# A greasy patch ringed by charge: nanobody edits against an actinomycete nitroreductase

The target is a nitroreductase from Actinomycetes, and the sequence shown may be one domain of it. The site poses a mixed chemical problem. Its middle is hydrophobic and uneven, built from aromatic, methionine, leucine and alanine side chains, while acidic and basic residues stand around it. A binder has to fill the greasy part closely and still answer the charges at the rim. The structures and binding outcomes described here all come from computational prediction; none has been measured in a laboratory.

Target sequence: MTEFNHRVITEFRANNGRAGAWGTHLVLIHHRGVRSNTARINPAMSLREGDAWLVVGSAMGAPRDPAWVVNLRAHPDIDIEAVVGGHLATIPVRATELTGDQRDTAFGRFVKIALAFASYQAKAGRTLPVIRFDPATS

The binder is a nanobody, which meets the target through its three variable loops, CDR1 to CDR3. Numbering runs sequentially along each chain, not by an antibody scheme.

Starting binder sequence: QVQLQESGGGLVQPGGSLRLSCAASGSLVDEYNIGWYRQPPGKQREWVATIGFFGGIRYADSVKGRFAISRDNAKNTVYLQMNDLKPEDTAVYYCNARNLEGESWGQGTQVTVSS

Here is the predicted structure of the unmutated complex.
């Protein structure tokens, strides 16, 4: 986690889930290393889909998936920090990687609100993974 | 790594207008939150306006209604249109680009509002 990521996380938590010009379009992903089980936190841009959240493993168009995506594939039951009903909450979720048409539809929503995601997809040389976080209520 | 270059500053009379440009290279401006900041003589740098990654636009109260930020992706440039300029708008104006990985600053452009 970079020094700049620490600043974003601090701003997010101090301002009830609002981080500057990202507004409330961020979540904090609490993920664990594949083998080490070491706890880590990454901010990611998000969209709501009903009671779920969508995120994209874009790494700004880098050719490899970000570590947090790899970790979520191994350890999909995690917490996120997100705004619910106007208030910041820590929410247990299950991460599901979308495939096929579901992935493409969800990714299209990101492109619609920020054209940069289309540029990331073009640069990456890989299909950018889209992850859905569903609340883990019984 | 985005590099930013401001231009368009100068000397203008009160009530006048200027348009500042922030030209980017190395990365696309729509990949960032782009902000304008200013540093008045002898004072701390202060936020002026932002155009966000998601397109949201925000202004400091002191410039609302007088300044307008915009983005031209084809020219990879962000603009600050400054109207009804006042002596208190005198400052070095800086462009800032910020994403989840870091931030970059331009070198600044001087705006002087004087009769």
């Amino acid at each position: 986690m970079t020094e700049f990521n620490h600043r974003v996380i601090t701003e997010f938590r101090a301002n009830n889930g609002r981080a500057g010009a990202w507004g409330t379009h961020l979540v904090l992903i609490h993920h664990r290393g594949v083998r080490s089980n070491t706890a880590r936190i990454n901010p990611a841009m998000s969209l709501r889909e009903g009671d779920a959240w969508l995120v994209v493993g874009s790494a700004m168009g880098a050719p490899r998936d970000p570590a947090w995506v790899v970790n979520l594939r191994a350890h999909p039951d995690i917490d996120i920090e997100a705004v619910v009903g106007g208030h910041l909450a820590t929410i247990p979720v299950r991460a599901t990687e979308l495939t096929g048409d579901q992935r493409d539809t969800a990714f299209g929503r990101f492109v619609k609100i920020a054209l940069a995601f289309a540029s990331y997809q073009a640069k990456a040389g890989r299909t950018l993974p889209v992850i859905r976080f569903d609340p883990a209520t019984s | 790594q985005v590099q930013l270059q401001e231009s368009g500053g100068g000397l203008v009379q009160p009530g006048g207008s200027l348009r500042l440009s922030c030209a980017a290279s190395g990365s696309l401006v729509d990949e960032y939150n782009i902000g304008w900041y200013r540093q008045p003589p002898g004072k701390q740098r202060e936020w002026v306006a932002t155009i966000g990654f998601f397109g949201g636009i925000r202004y400091a109260d002191s410039v609302k209604g007088r300044f307008a930020i915009s983005r031209d992706n084809a020219k990879n440039t962000v603009y600050l249109q400054m109207n009804d300029l006042k002596p208190e708008d005198t400052a070095v104006y800086y462009c800032n680009a910020r994403n989840l990985e870091g931030e970059s600053w331009g070198q600044g452009t001087q705006v002087t509002v004087s009769s």

In the starting model, the binder's Leu100 (CDR3) sits among the target's Val8, Trp22, Leu26, Pro43 and Met45. Binder Phe53 and Phe54 (CDR2) cover Met45, Ala114 and their neighbors. At the rim, binder Glu31 pairs with target Lys123, Arg98 with Glu11, and Glu103 with Arg7. This is the first working design.

## Mutant 1: L28P

The edit replaces Leu28, in CDR1, with proline. The L28P variant probably binds about as strongly as the working design, which stays unchanged. Leu28 lies at the edge of the interface, where it makes only marginal contact with the target's Ser119. Proline makes no lasting contact at all. The likely reason for the flat result is that there is little here to lose.

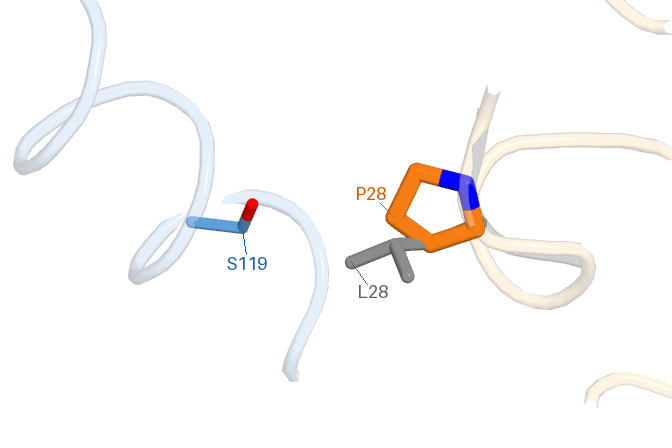
Close-up of L28P near target Ser119, with the old side chain in gray, the new one in orange and the target residue in blue. Each close-up shows one of several predicted models, with close polar atoms joined by dashes; some don't hold up in repeat predictions, and the text doesn't count them.

## Mutant 2: N99D

Here Asn99, in CDR3, becomes aspartate. N99D was evaluated for its effect on binding to the target, and the predicted call is strongly unfavorable; the edit is dropped. Asn99 rests against the target's Met60, and with aspartate the model no longer settles on a placement for the loop. The two side chains are nearly the same size, so the added negative charge, set against a hydrophobic methionine, is the probable problem.

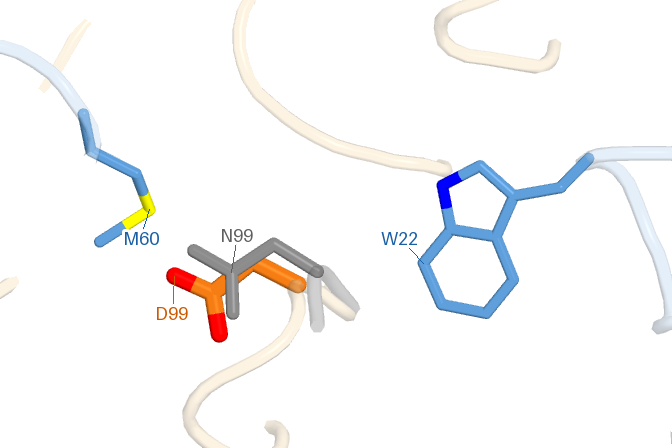
Close-up of N99D, laid onto the earlier design's pose, with target Trp22 and Met60.

## Mutant 3: F54S

This edit trades Phe54, in CDR2, for serine. Introducing F54S into the binder sharply decreases its predicted affinity for the target, and the working design keeps phenylalanine. Phe54 covers the target's His25, Met45, Ile113 and Ala114. The serine variant has no reliable modelled pose, so its own contacts cannot be read. A small polar side chain probably cannot replace the hydrophobic surface that the aromatic ring buries.

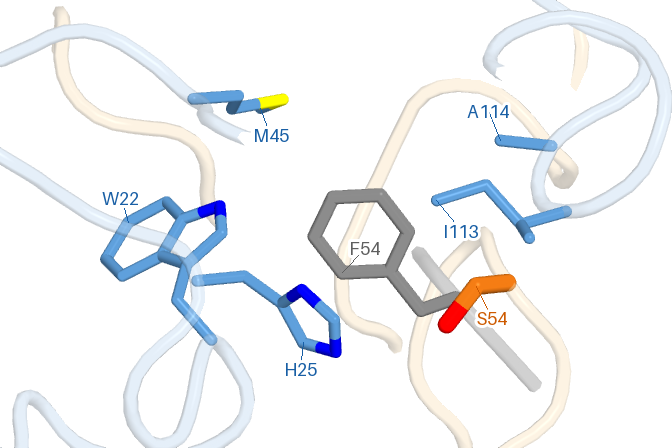
Close-up of F54S, laid onto the earlier design's pose, with target Trp22, His25, Met45, Ile113 and Ala114.

## Mutant 4: N33W, N99L and E101V

Three edits arrive together: N33W in CDR1, and N99L and E101V in CDR3. It seems that the triple variant binds the target far less strongly than the working design, so none of the three is kept. Beforehand, Asn33 sits on the target's Ala21, while Asn99 and Glu101 both lean on Met60. Afterward, the model gives no trustworthy position for any of them. All three replacements are more hydrophobic, yet the greasy surroundings do not rescue the binder. The combination cannot show which edit does the damage.

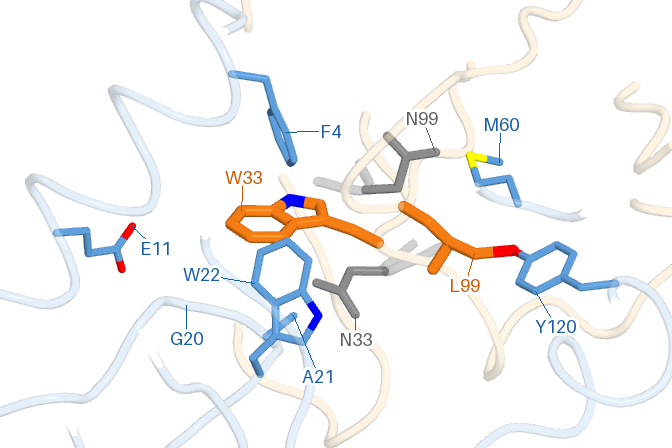
Close-up of N33W and N99L, with target Phe4, Glu11, Gly20, Ala21, Trp22, Met60 and Tyr120.

## Mutant 5: L100M

Leu100, at the center of CDR3's contact, becomes methionine. Judged against the working design, L100M confers greatly diminished predicted binding, and leucine stays. Leu100 touches the target's Val8, Trp22, Leu26, Pro43 and Met45, the most extensive hydrophobic contact in the interface. Methionine is hydrophobic too, but the model loses confidence in how the variant docks. Since greasiness is preserved, the likelier issue is shape: a long, unbranched chain in place of a compact, branched one.

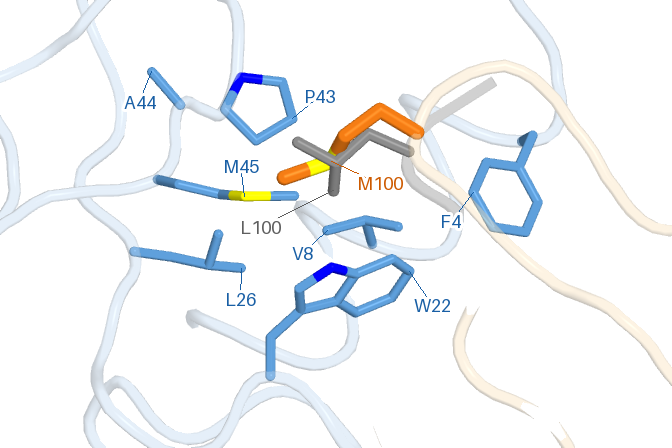
Close-up of L100M, with target Phe4, Val8, Trp22, Leu26, Pro43, Ala44 and Met45.

## Mutant 6: D30H

Asp30, in CDR1, becomes histidine. Relative to the working design, D30H makes the binder a better predicted binder of the target, and the edit is carried forward. Aspartate rests only on the target's Ala116. Histidine keeps that contact, adds Leu115 and forms a hydrogen bond to Ser119. A larger aromatic side chain that is still polar plausibly suits a spot where small hydrophobic residues lie beside a serine.

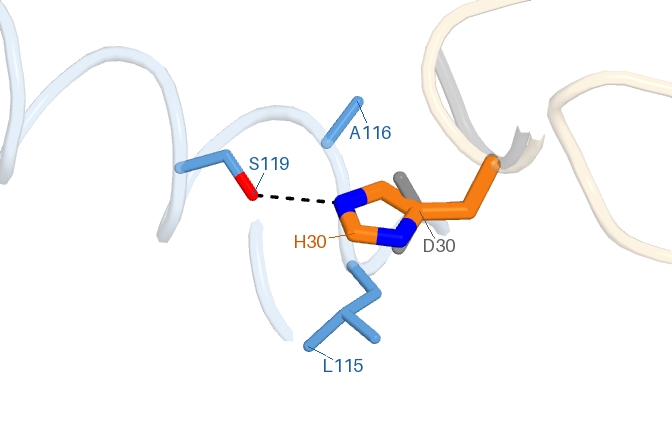
Close-up of D30H, with target Leu115, Ala116 and Ser119.

## Mutant 7: E31L, R98K and L100I

With His30 in place, this mutant combines E31L in CDR1 with R98K and L100I in CDR3. The triple variant probably binds far less strongly than the working design, which does not change. Glu31 has been sitting on the target's Ala116 and Tyr120 while pairing with Lys123. Arg98 covers Phe4 and Trp22, though it also lies near the like-charged Arg7, and Leu100 fills the space by Trp22, Leu26 and Met45. No dependable pose remains for the new side chains. E31L certainly gives up a charge that can pair with Lys123, but the loss cannot be assigned to that edit alone.

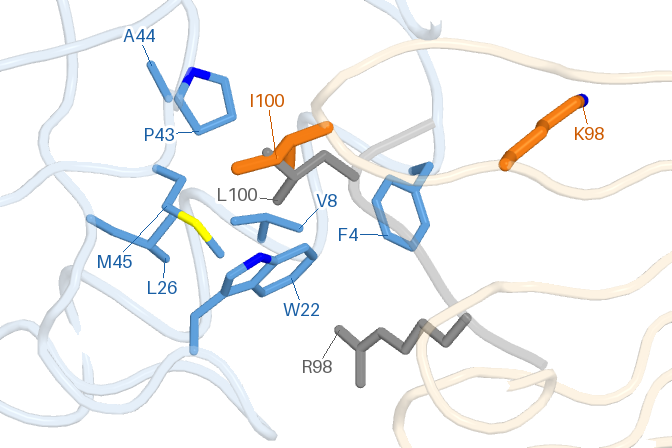
Close-up of L100I and R98K, with target Phe4, Val8, Trp22, Leu26, Pro43, Ala44 and Met45.

## Mutant 8: G102K

Gly102, in CDR3, becomes lysine. G102K was evaluated for its effect on binding to the target, and the predicted call is neutral; glycine remains in the working design. Both residues only graze the target's Phe4. The long, charged chain finds no new partner in the model, which probably explains why so large a change in size and charge matters so little.

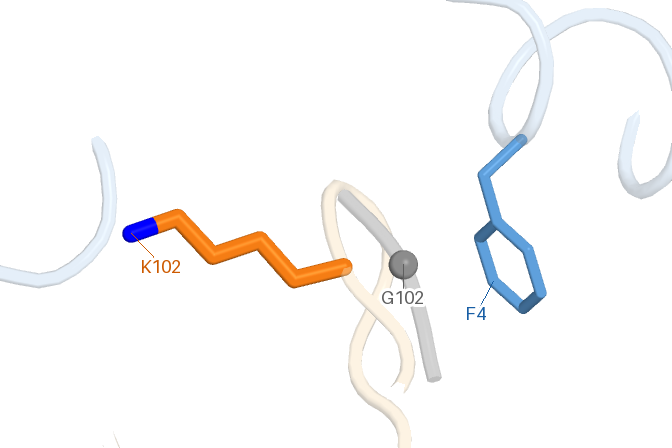
Close-up of G102K beside target Phe4.

## Mutant 9: E101I

Glu101, in CDR3, becomes isoleucine. Introducing E101I into the binder leaves its predicted affinity for the target about unchanged, and glutamate is retained. Each side chain lies against the target's Met60. Glu101 has no charged partner on the target, so removing its charge probably costs little, while isoleucine's extra greasiness brings no visible gain.

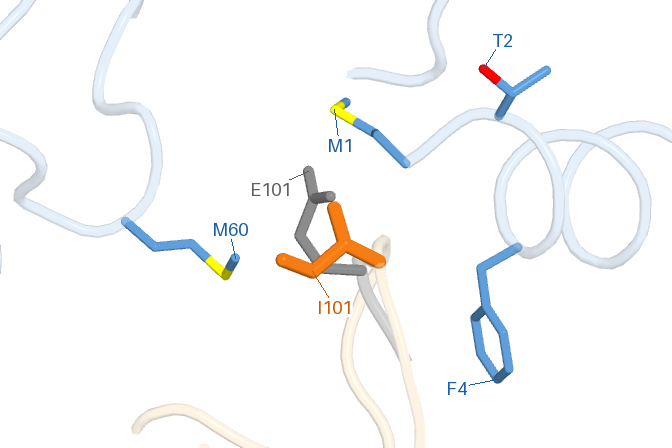
Close-up of E101I, with target Met1, Thr2, Phe4 and Met60.

## Mutant 10: L28F, R58Y and L100F

This mutant joins L28F in CDR1, R58Y in CDR2 and L100F in CDR3. It seems that the combined variant binds the target less strongly than the working design, so all three edits are set aside. Phe28 still only brushes Ser119. Tyr58 settles on Ala21, where Arg58 had grazed Gly20 and Ala21. Phe100 keeps the contacts with Trp22, Leu26 and Met45, gains Val8 and Pro43, and its backbone hydrogen-bonds to Thr2. Elsewhere, however, binder Glu103 loses its salt bridge with target Arg7. That lost charge pair may outweigh the added contacts, though the three edits cannot be separated.

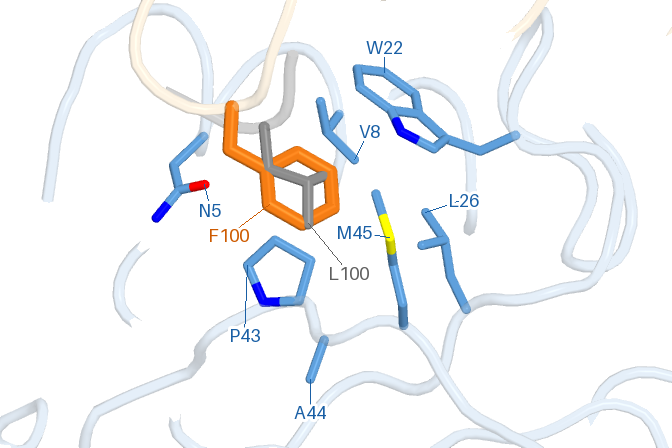
Close-up of L100F, with target Asn5, Val8, Trp22, Leu26, Pro43, Ala44 and Met45.

## Mutant 11: F53P

Phe53, in CDR2, becomes proline. Judged against the working design, F53P confers greatly diminished predicted binding, and phenylalanine stays. Phe53 spreads over the target's Met45, Ala114, Ala116, Phe117 and Tyr120. With proline, the model offers no firm placement. Proline's rigid ring restricts the backbone, so it may disturb the shape of the CDR2 loop as well as remove the aromatic side chain.

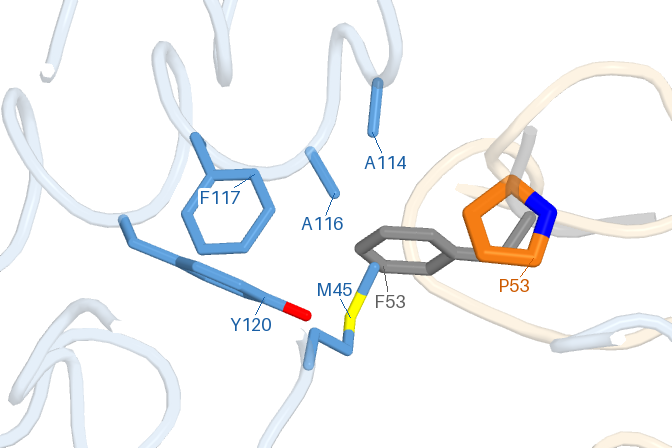
Close-up of F53P, with target Met45, Ala114, Ala116, Phe117 and Tyr120.

## Mutant 12: E31V, N33E and G102L

E31V and N33E, both in CDR1, come with G102L in CDR3. Relative to the working design, this combination makes the binder a far poorer predicted binder of the target, and nothing is carried forward. Before the change, Glu31 pairs with Lys123 and lies on Ala116 and Tyr120, Asn33 sits on Ala21, and Gly102 grazes Phe4. Afterward, the pose is too uncertain to read. Valine cannot pair with Lys123, and N33E places a charge beside an alanine; either could contribute, but the test does not isolate them.

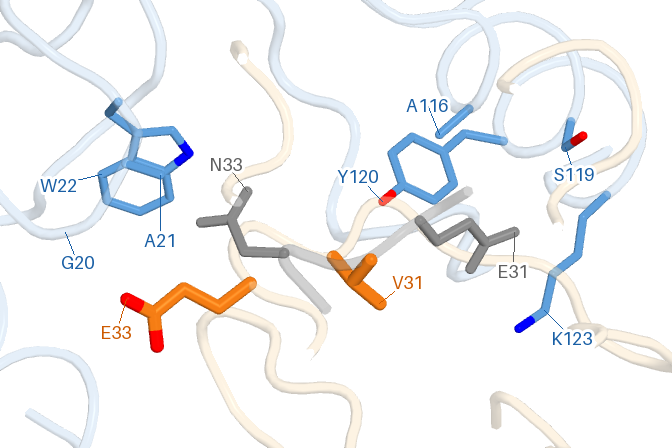
Close-up of E31V and N33E, with target Gly20, Ala21, Trp22, Ala116, Ser119, Tyr120 and Lys123.

## Mutant 13: G52A, F54M and E101D

G52A and F54M, in CDR2, are combined with E101D in CDR3. The triple variant probably binds about as strongly as the working design, which stands. Ala52 grazes Ala21 just as glycine did. Met54 keeps Trp22, His25, Met45 and Ile113 but gives up Ala114, and Asp101 touches Phe4 and Met60 only lightly. Phe53 also loses Tyr120, and Leu100 loses Met45. Methionine's hydrophobic character probably preserves most of what position 54 supplies, although offsetting effects among the edits remain possible.

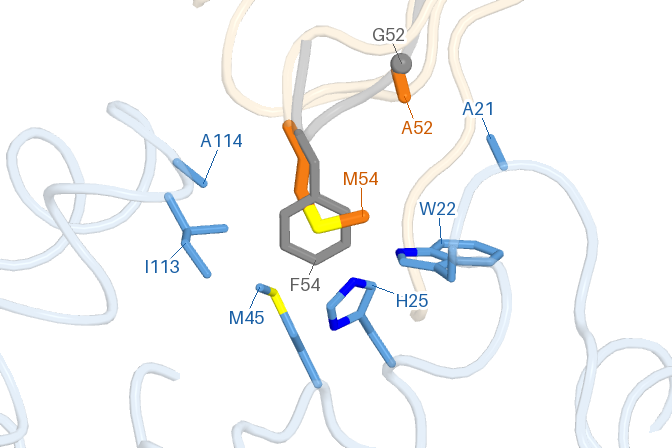
Close-up of F54M and G52A, with target Ala21, Trp22, His25, Met45, Ile113 and Ala114.

## Mutant 14: F53M

Phe53 is edited again, this time to methionine. F53M was evaluated for its effect on binding to the target, and the predicted call is favorable; Met53 joins His30 in the working design. Phenylalanine's contacts with Ala114, Ala116, Phe117 and Tyr120 disappear. Methionine holds on to Met45 and picks up Trp22. On paper this is a smaller contact, so the contacts do not explain the gain.

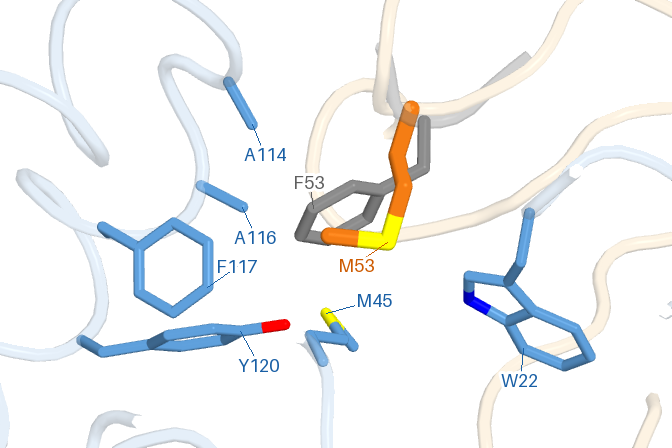
Close-up of F53M, with target Trp22, Met45, Ala114, Ala116, Phe117 and Tyr120.

## Mutant 15: N33W

Asn33, in CDR1, becomes tryptophan, now as a single edit. Introducing N33W into the binder sharply decreases its predicted affinity for the target, so asparagine stays. Asn33 sits on the target's Ala21, and the tryptophan variant yields no settled pose. The bulky ring system is probably too large for the space that asparagine occupies.

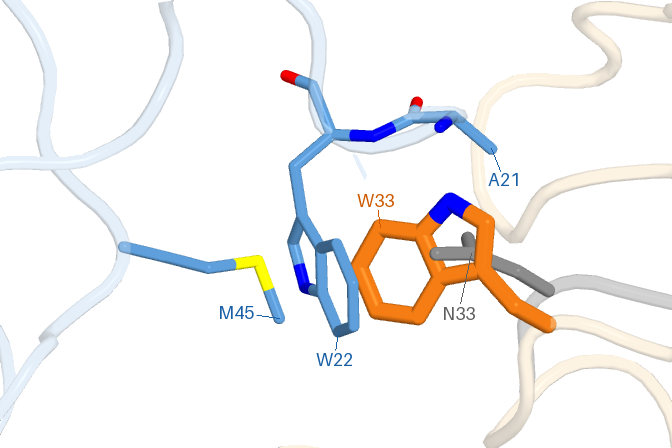
Close-up of N33W, with target Ala21, Trp22 and Met45.

## Mutant 16: E101D

Glu101 becomes aspartate, alone this time. It seems that the E101D variant binds the target about as strongly as the working design, which keeps glutamate. The shorter side chain loosens its hold on Met60 and grazes Phe4. Weakening this contact changes little, which suggests that it contributes little.

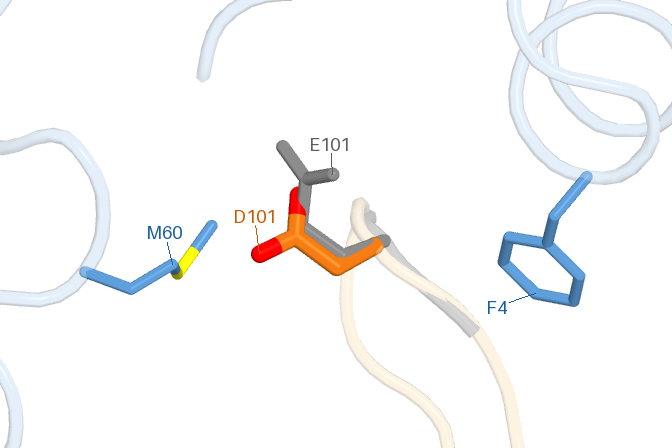
Close-up of E101D, with target Phe4 and Met60.

## Mutant 17: T50V, M53V and G56I

Three CDR2 edits come together: T50V, M53V and G56I. Judged against the working design, the trio confers improved predicted binding to the target, and all three edits are adopted. Val50 sits firmly on Ala21, which Thr50 only grazed, and Ile56 reaches the same alanine where glycine had no lasting contact. Val53, by contrast, gives up Met53's contacts with Trp22 and Met45 for light touches on Met45, Ile113, Ala114 and Ala116. Added hydrophobic contact around Ala21 is a plausible source of the gain, but the edits are not tested separately.

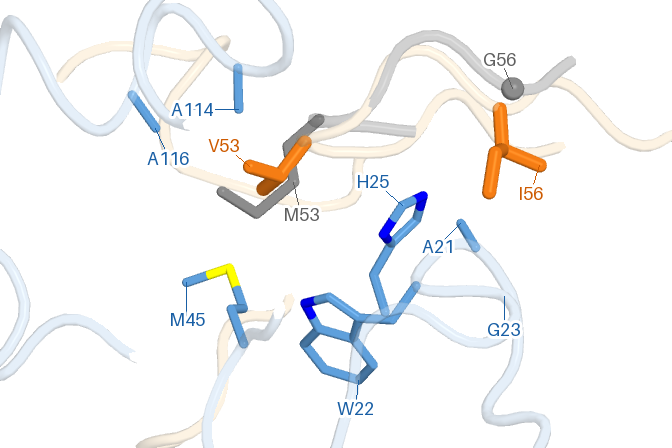
Close-up of M53V and G56I, with target Ala21, Trp22, Gly23, His25, Met45, Ala114 and Ala116.

## The final design

The last working design is the overall best, and it is predicted to bind far better than the starting binder. It carries D30H, T50V, F53V and G56I, with position 53 having passed through methionine. Its modelled interface is confident.

Final binder sequence: QVQLQESGGGLVQPGGSLRLSCAASGSLVHEYNIGWYRQPPGKQREWVAVIGVFGIIRYADSVKGRFAISRDNAKNTVYLQMNDLKPEDTAVYYCNARNLEGESWGQGTQVTVSS

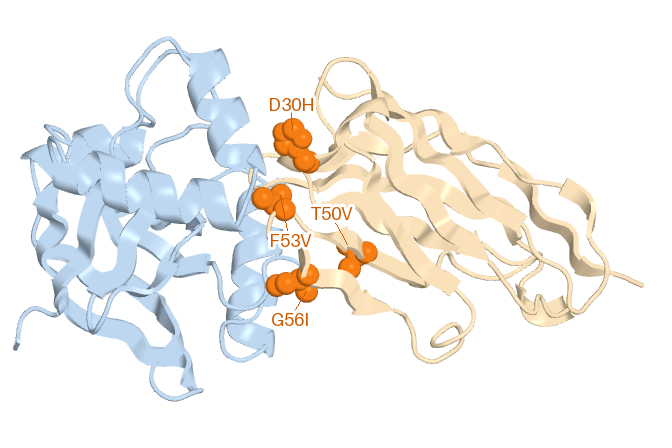
The whole final complex, with the target in pale blue, the binder in pale orange and the side chains that differ from the start as orange spheres.

## What this target wants from a binder

The predictions favor a compact hydrophobic side chain at position 100, facing target Trp22, Leu26, Pro43 and Met45. Leucine is the best residue tried. Methionine fails alone, while isoleucine and phenylalanine appear only in losing combinations. Position 54 wants a large hydrophobic group over His25, Met45 and Ile113: serine fails badly, and methionine is tolerated within a neutral combination.

Position 53 is less obvious. Methionine improves on phenylalanine, and valine belongs to a winning trio, but proline is best avoided. Valine at 50 and isoleucine at 56 look useful against Ala21, with their separate shares unknown.

In CDR1, histidine at 30 suits Leu115, Ala116 and Ser119. Position 33 favors asparagine and should not take tryptophan. Keeping glutamate at 31 opposite Lys123 is prudent, since both combinations that remove its charge fare far worse, though neither isolates it. The pairs Arg98 with Glu11 and Glu103 with Arg7 also deserve protection, but this too is inference, not a tested rule.

In CDR3, aspartate at 99 is to be avoided beside Met60. Position 101 is forgiving, accepting isoleucine or aspartate without predicted gain. Lysine at 102 and proline at 28 are similarly neutral, so those positions offer room for change but little evident leverage on binding.